# Reshaping a nanobody against a DUF2147 protein

The starting design was a 117-residue nanobody that used all three CDR loops and part of its framework to sit against strands and loops of its target, a DUF2147 domain-containing protein from a Bacteroidales bacterium. All structures and outcomes here are model predictions, and none has been tested at the bench.

Target sequence: MNRIYLIFLLLLPYFAYAQQNKADDIVGYYYNIDPFTGDASQIYIYKTNKNKYEGKVCWVDKEEKKKFLNLVFLKDLEFNNGKNEWQNGVVKYPGKNGTYAMTMKFESETRLKVRGYWGVALLGKTVYWHKEKEKRN

Starting nanobody: QVQLAESGGGLVQPGGSLRLSCSASGGTSDIKIMGWYRQAPGKQRELVASIAINKRGVTNYADSVKGRFTISRDNVEKRVYLEMNNLKPEDTAVYYCNAQTWDDDYWGQGTQVTVSS

Structure prediction before any mutation:
């Protein structure tokens, strides 16, 4: 018997719980620190009447960013049960050219891996949102 | 590429204090956010505190540690600290340093914190 398989299994990341999500698990509040600006925001993800999910800004940490409150910047996110992730999200910011494709996958009950893709390149950027129980004031 | 080293864990009594330290080396110029997570036996790893690596230094804390724990950073080096005060048995866990770049995140080996009488 090859011992390499045993050693390889012991090296699997102990963060990677194989929990199968349900589509509505994405609904909730998420705290984000923007890696470019360092600004914090809270995003509310909710289910639409099309059985897809949208995301809107529900709190910001800077007064000048309050103009983005209630902005629905993410649309059309849909659950892929086979991959255990949400896919096909489209991000559009007012006054910005272009759109982003977006996918999301939980790494734990409260840590959401968010990957975005820009322009014609498929190289994505990754940020991690923290799921919170309540809307921030 | 990024390597993280934690220190400062140990055994303390309830109500005690500890200070954790994490230093980053390697390709540290790309680090945007650093923080602390913890994992108790049989539980998922959960956020404790995070801090943006920029002049503003915006922070986030888990509700369970607000008012007791403080995350801070060294202005000279890529190093973050977690000051843990009024420790409770529920704080017993392995504490992990985390660093986030645009492409990836990185984890330290962890340091054990045990709060027991």
């Amino acid at each position: 018997m090859n011992r390499i398989y045993l050693i390889f299994l012991l090296l699997l990341p102990y963060f990677a719980y194989a929990q199968q999500n349900k589509a509505d698990d994405i609904v909730g509040y998420y705290y984000n620190i923007d890696p470019f600006t360092g600004d914090a925001s809270q995003i509310y993800i909710y289910k639409t009447n099309k059985n897809k999910y949208e995301g809107k800004v529900c709190w910001v940490d800077k007064e000048e960013k309050k103009k983005f409150l209630n902005l629905v910047f993410l649309k059309d996110l849909e659950f892929n049960n086979g991959k255990n992730e949400w896919q096909n999200g489209v991000v559009k910011y007012p006054g910005k050219n272009g759109t982003y494709a977006m996918t999301m996958k939980f790494e734990s009950e409260t840590r959401l891996k968010v990957r975005g893709y820009w322009g014609v390149a498929l190289l994505g950027k990754t940020v991690y949102w923290h799921k919170e129980k309540e809307k921030r004031n | 590429q990024v390597q993280l080293a934690e220190s400062g864990g140990g055994l303390v009594q309830p109500g005690g204090s500890l200070r954790l330290s994490c230093s980053a080396s390697g390709g540290t110029s790309d680090i945007k956010i650093m923080g602390w997570y913890r994992q108790a036996p049989g539980k998922q790893r959960e956020l404790v505190a995070s801090i943006a690596i920029n002049k503003r230094g915006v922070t986030n804390y888990a509700d369970s540690v607000k008012g007791r724990f403080t995350i801070s950073r060294d202005n000279v080096e890529k190093r973050v600290y977690l000051e843990m005060n009024n420790l409770k048995p529920e704080d017993t866990a392995v504490y992990y340093c985390n660093a986030q770049t645009w492409d990836d995140d990185y984890w330290g080996q962890g340091t054990q914190v045990t709060v027991s009488s």

Numbering runs sequentially along each chain, without an antibody scheme. In CDR1, Lys32 rested on target Pro35. In CDR2, Asn54 hydrogen-bonded to the backbone of target Thr37, and Arg56 formed salt bridges with target Asp39 and Asp61. In CDR3, Trp102 lay against target Pro35, Phe36 and Lys125, while Asp105 paired with target Arg111. Framework Tyr37 also met that arginine, and Leu47 lay against target His130.

Each candidate was built on the running best, initially this design. Substitutions always refer to the nanobody.

## p.Arg56Trp

With p.Arg56Trp, the predicted interface was far worse than that of the running best. Arg56 had bridged target Asp39 and Asp61, despite lying against the like-charged Lys62. Tryptophan is bulky and neutral, so it could replace neither salt bridge, which may explain why the candidate had no dependable pose.

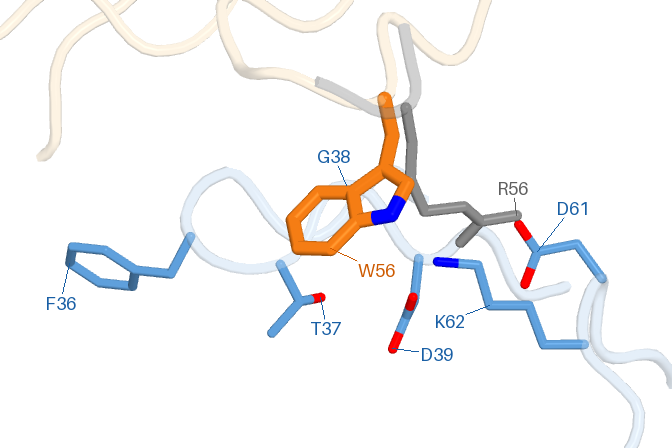
Close-up of p.Arg56Trp, with the old side chain in gray, the new one in orange and target residues, including Asp39, Asp61 and Lys62, in blue. Dashes in these pictures mark polar contacts in a single prediction; some don't hold up in repeat predictions, and the text doesn't count them.

## p.Ala52Gln

The CDR2 substitution p.Ala52Gln sharply lowered predicted affinity. Ala52 had only grazed target Ile33 and Gly38, and with glutamine the nanobody could not be placed confidently. A light contact need not mean spare room, and the longer polar side chain may have crowded this spot.

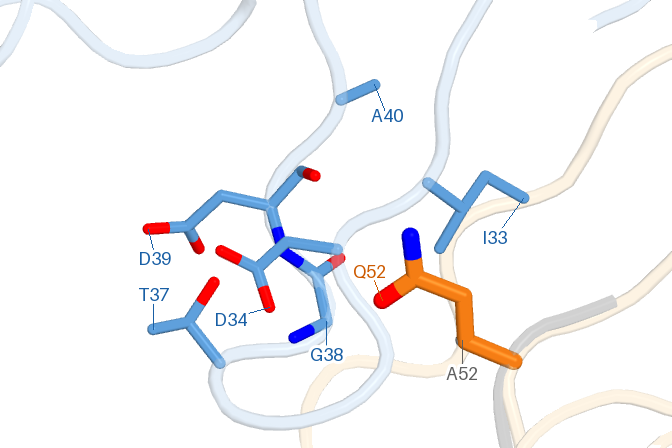
The p.Ala52Gln variant laid onto the earlier pose, near target Ile33 and Gly38.

## p.Ala52Leu and p.Asp105Asn

Under p.Ala52Leu and p.Asp105Asn, the modelled interface became much weaker, and its geometry was uncertain. Leucine added bulk beside target Ile33 and Gly38. Asparagine removed the charge that had paired with target Arg111, though also a possible repulsion from Glu107. Either substitution could have been responsible.

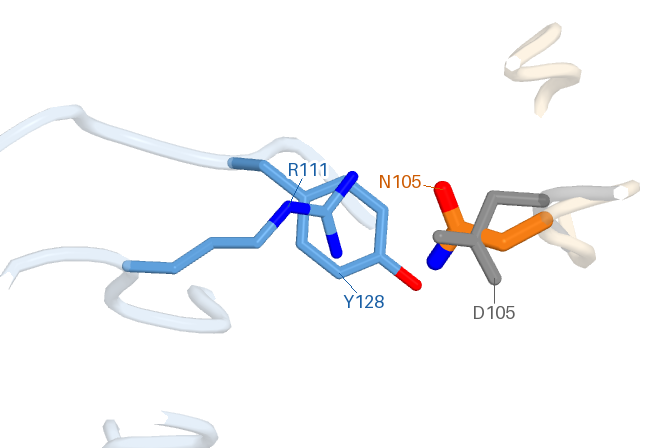
The p.Asp105Asn site laid onto the earlier pose, with target Arg111 and Tyr128.

## p.Asn54Leu

The substitution p.Asn54Leu left the nanobody with a far looser predicted hold. Asn54 had hydrogen-bonded to the backbone of target Thr37, and no reliable pose emerged with leucine. The two side chains are similar in size, so the loss of the polar amide is a plausible cause.

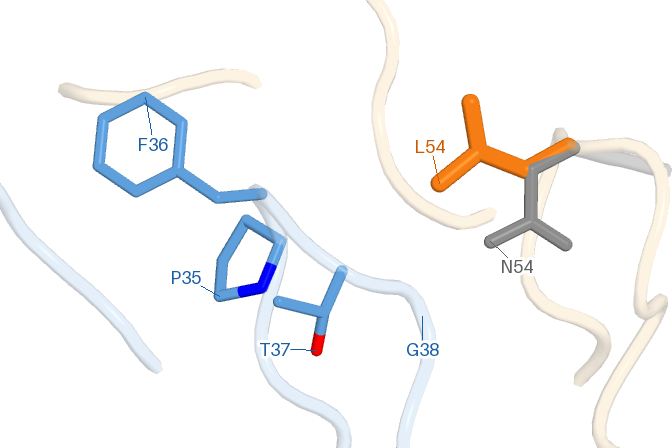
The p.Asn54Leu variant laid onto the earlier pose, beside target Pro35, Phe36, Thr37 and Gly38.

## p.Arg56Tyr

The candidate with p.Arg56Tyr was expected to bind far less avidly than the running best. Tyrosine can donate a hydrogen bond, but it has no positive charge for target Asp39 and Asp61. As with tryptophan, the placement was unreliable, suggesting that an aromatic ring was a poor exchange for two salt bridges.

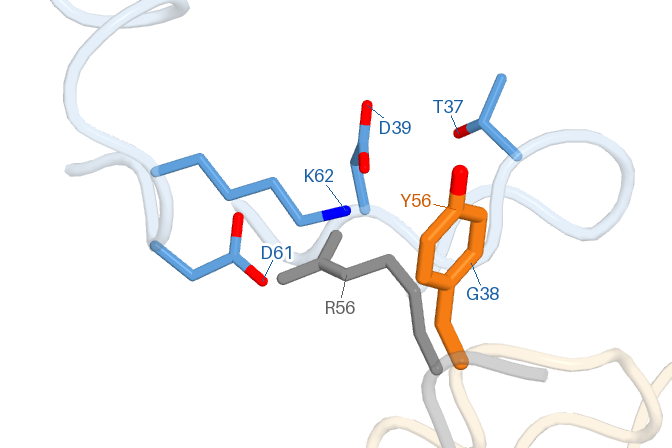
Close-up of p.Arg56Tyr with target Asp39, Asp61 and Lys62.

## p.Asn98Trp and p.Asp103Ser

With p.Asn98Trp and p.Asp103Ser in CDR3, the computed interface fell far below that of the running best, with no trustworthy pose. Asn98 had brushed target Arg111, and Asp103 had skimmed Gly124, Lys125 and Thr126. Tryptophan may have been too large beside the arginine, but the two effects could not be separated.

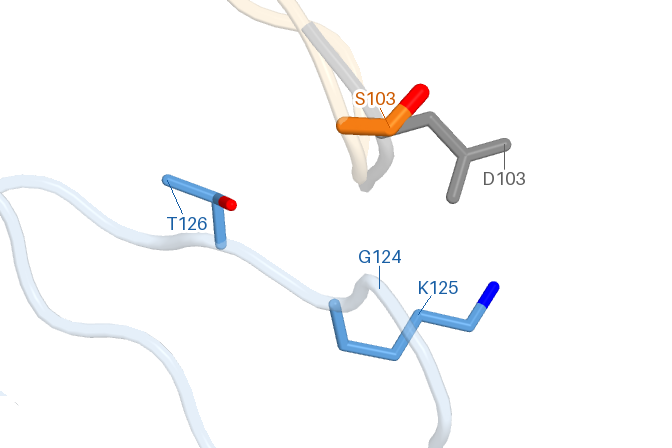
Close-up of p.Asp103Ser with target Gly124, Lys125 and Thr126.

## p.Trp102Thr

The substitution p.Trp102Thr raised predicted affinity. Like tryptophan, threonine lay against target Pro35, Phe36 and Lys125 and kept the main-chain hydrogen bond with Thr126. Nearby, the nanobody's Asn98 gained a hydrogen bond to target Arg111, and its Asp103 gained a salt bridge with Lys125.

The large ring was evidently unnecessary, and a compact side chain may have let CDR3 settle more comfortably. This candidate became the running best.

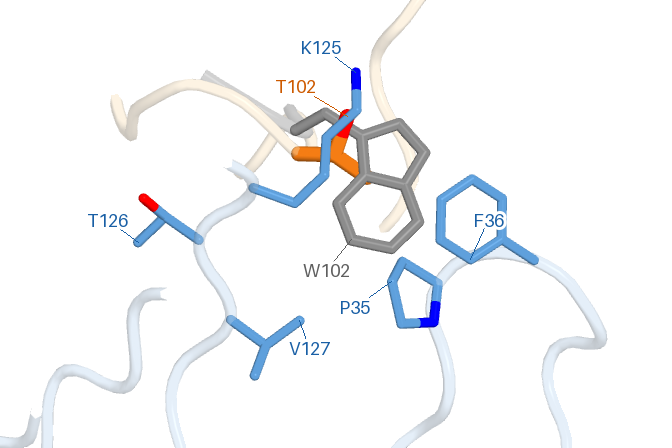
Close-up of p.Trp102Thr with target Pro35, Phe36, Lys125 and Thr126.

## p.Arg56Lys and p.Gln100Gly

Under p.Arg56Lys and p.Gln100Gly, the predicted interface weakened greatly, leaving the pose in doubt. Lysine kept the positive charge but lacked arginine's broad guanidinium group, which is well suited to engaging both target Asp39 and Asp61. Glycine removed the CDR3 side chain resting on target Tyr128. Either loss might have mattered.

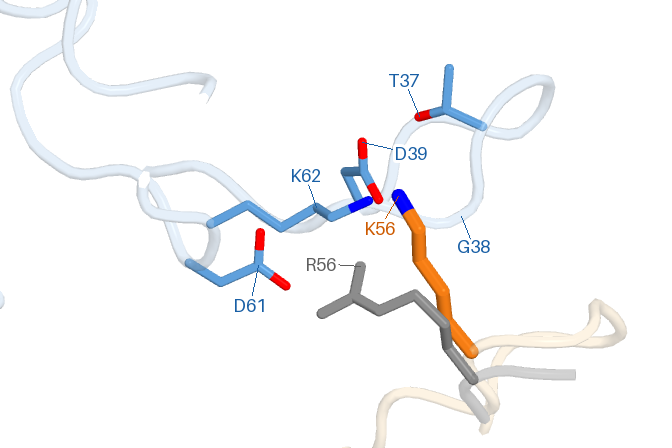
The p.Arg56Lys site laid onto the earlier pose, with target Asp39, Asp61 and Lys62.

## p.Arg56Lys and p.Thr102Gly

Combining p.Arg56Lys with p.Thr102Gly made the modelled hold much looser, and no convincing arrangement was found. Alongside the change facing the target's aspartates, glycine stripped away the side chain touching target Pro35, Phe36 and Lys125, and may have made CDR3 too flexible. Lysine was never tried alone, so its share of the loss stayed unknown.

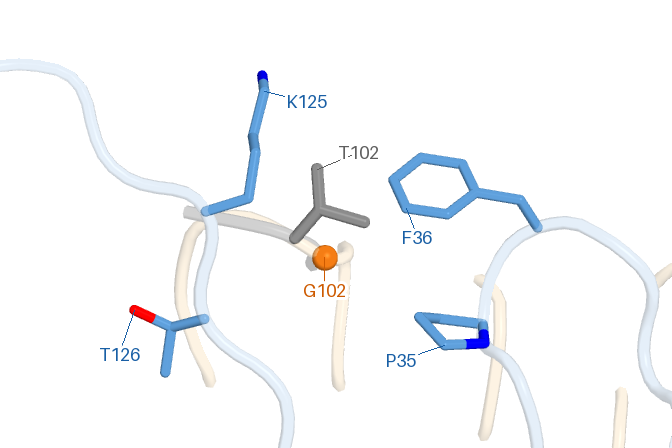
Close-up of p.Thr102Gly with target Pro35, Phe36, Lys125 and Thr126.

## p.Asp103Val

The candidate with p.Asp103Val was predicted to bind more avidly than the running best. Asp103 had formed a salt bridge with target Lys125, whereas valine made only glancing contact with Thr126, so the contacts did not explain the gain. Valine favors an extended backbone, which might suit a loop running beside a target strand. It was carried forward with Thr102.

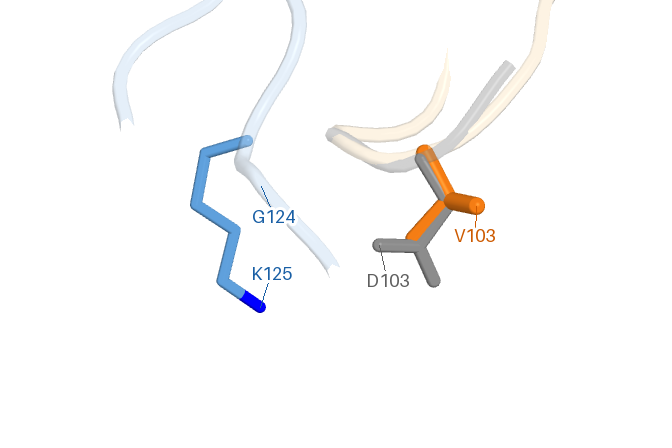
Close-up of p.Asp103Val with target Gly124 and Lys125.

## p.Thr59Trp and p.Gln100Trp

With p.Thr59Trp and p.Gln100Trp, the predicted interface was far poorer than that of the running best, and the docking was unreliable. Thr59 in CDR2 had made a backbone hydrogen bond to target Tyr31, and Gln100 had rested on target Tyr128. Either large ring may have pushed the surfaces apart.

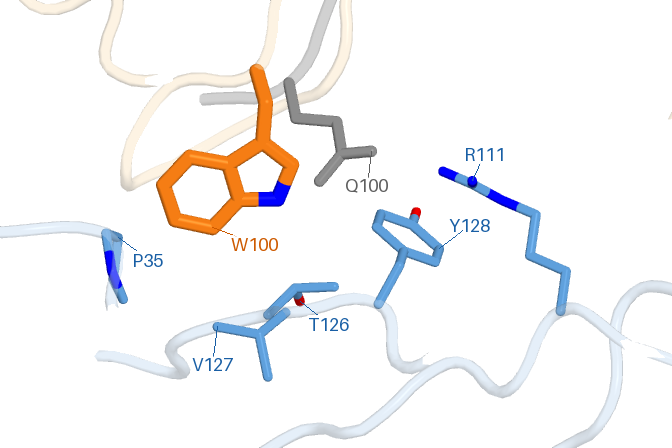
Close-up of p.Gln100Trp with target Pro35, Arg111, Thr126 and Tyr128.

## p.Lys32Arg

The substitution p.Lys32Arg left predicted affinity about unchanged. Arginine kept lysine's contact with target Pro35 and added a hydrogen bond to its backbone, while the nanobody's Ile33 also came to rest on that proline. These extra contacts brought no clear benefit, so the running best kept Lys32.

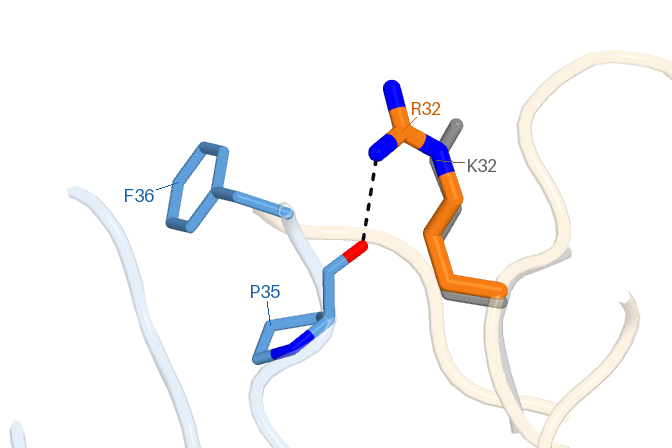
Close-up of p.Lys32Arg with target Pro35 and Phe36.

## p.Ile33Leu and p.Arg56Tyr

Under p.Ile33Leu and p.Arg56Tyr, the computed interface became far weaker, with no credible pose. The nanobody's Ile33, in CDR1, had nestled against the target's own Ile33, and leucine changed its branching. Tyrosine again removed the charge facing target Asp39 and Asp61. Since that substitution had caused a large predicted loss alone, little could be learned about leucine.

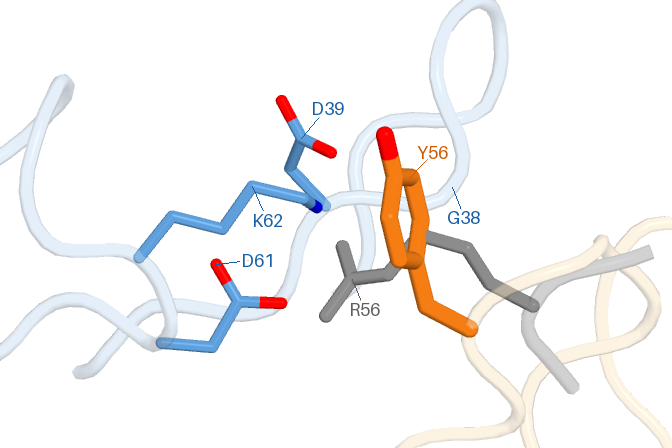
Close-up of p.Arg56Tyr with target Gly38, Asp39, Asp61 and Lys62.

## p.Asn54Asp

The substitution p.Asn54Asp greatly loosened the predicted hold and left the placement uncertain. In the running best, Asn54 only lightly touched target Thr37 and Gly38. Aspartate has nearly the same shape, but it cannot donate a side-chain hydrogen bond and brings negative charge near target Asp39. Together with the leucine result, this suggested a preference for a neutral polar group.

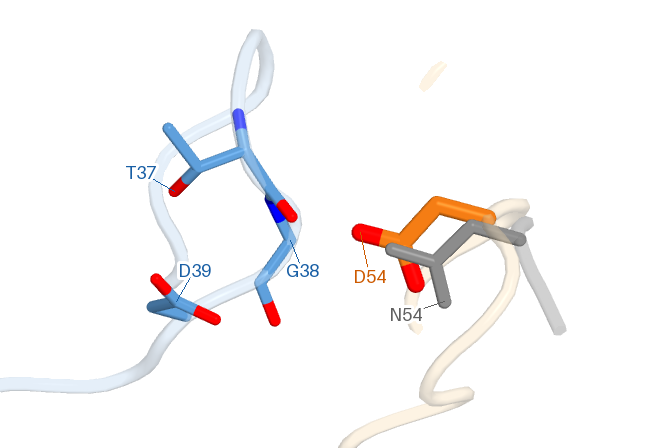
The p.Asn54Asp variant laid onto the earlier pose, with target Thr37, Gly38 and Asp39.

## p.Asn98Leu

The candidate with p.Asn98Leu was expected to bind much less avidly than the running best, and it could not be positioned reliably. Asn98 had hydrogen-bonded to target Arg111. Leucine, like the tryptophan tried earlier, had no side-chain oxygen to accept that bond and probably made a poor neighbor for the charged group.

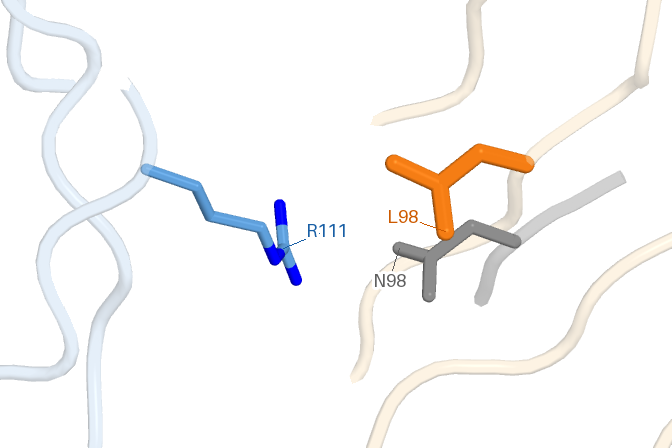
Close-up of p.Asn98Leu with target Arg111.

## p.Ser50Leu and p.Asp104Gln

With p.Ser50Leu and p.Asp104Gln, the predicted interface was better than that of the running best. Ser50 in CDR2 had scarcely reached target Ile33, whereas leucine fitted against Tyr31, Ile33 and His130. Gln104 in CDR3, like the aspartate before it, only grazed target Tyr128.

The nanobody's Tyr37 gained packing and a hydrogen bond with target His130. Its Val58 lost contact with target Ile33, its Thr59 lost the bond to Tyr31, and its Lys66 no longer sat near the like-charged Arg136. Leucine filling a partly hydrophobic patch is an appealing explanation, but neither substitution was tried alone. Both were kept.

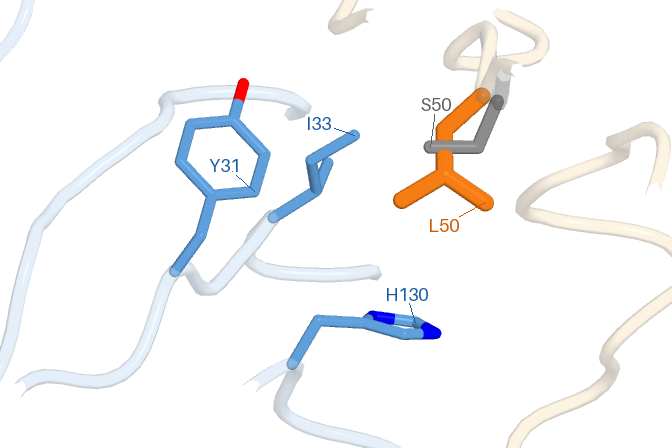
Close-up of p.Ser50Leu with target Tyr31, Ile33 and His130.

## The overall best design

The best design carried p.Ser50Leu, p.Trp102Thr, p.Asp103Val and p.Asp104Gln. Its interface was modelled with confidence and was predicted to be far better than the starting one.

Final nanobody: QVQLAESGGGLVQPGGSLRLSCSASGGTSDIKIMGWYRQAPGKQRELVALIAINKRGVTNYADSVKGRFTISRDNVEKRVYLEMNNLKPEDTAVYYCNAQTTVQDYWGQGTQVTVSS

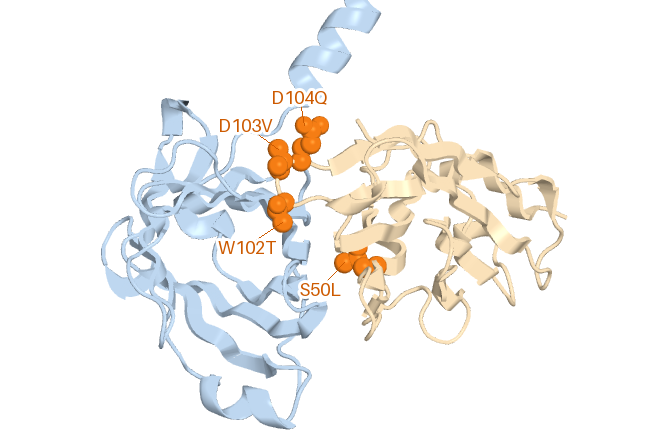
The final complex, with the target in pale blue, the nanobody in pale orange and the side chains that differ from the start as orange spheres.

## What this target wants from a binder

In CDR2, the predictions favored arginine at position 56 for target Asp39 and Asp61, a neutral amide at 54 for the Thr37 backbone, and a small residue at 52. Leucine at 50 suited the patch formed by target Tyr31, Ile33 and His130, although its apparent benefit came together with Gln104.

Around target Arg111, they favored polar partners, with the nanobody's Tyr37 and Asn98 providing hydrogen bonds and Asp105 a salt bridge. Gln100 and Asp105 also lay against target Tyr128, though neither was changed alone. Compact, branched residues were preferred at 102 and 103, where both backbones bonded to target Thr126 in the final model. Lysine and arginine served about equally at 32.

The predictions argued against aromatics at 56, leucine or aspartate at 54, glutamine at 52 and leucine at 98. Glycine or tryptophan at 100, glycine at 102 and tryptophan at 59 or 98 also call for caution, though they appeared only in pairs. Overall, the models favored preserving the polar contacts at 54, 56 and 98 and choosing modestly sized side chains that fit the surface around them.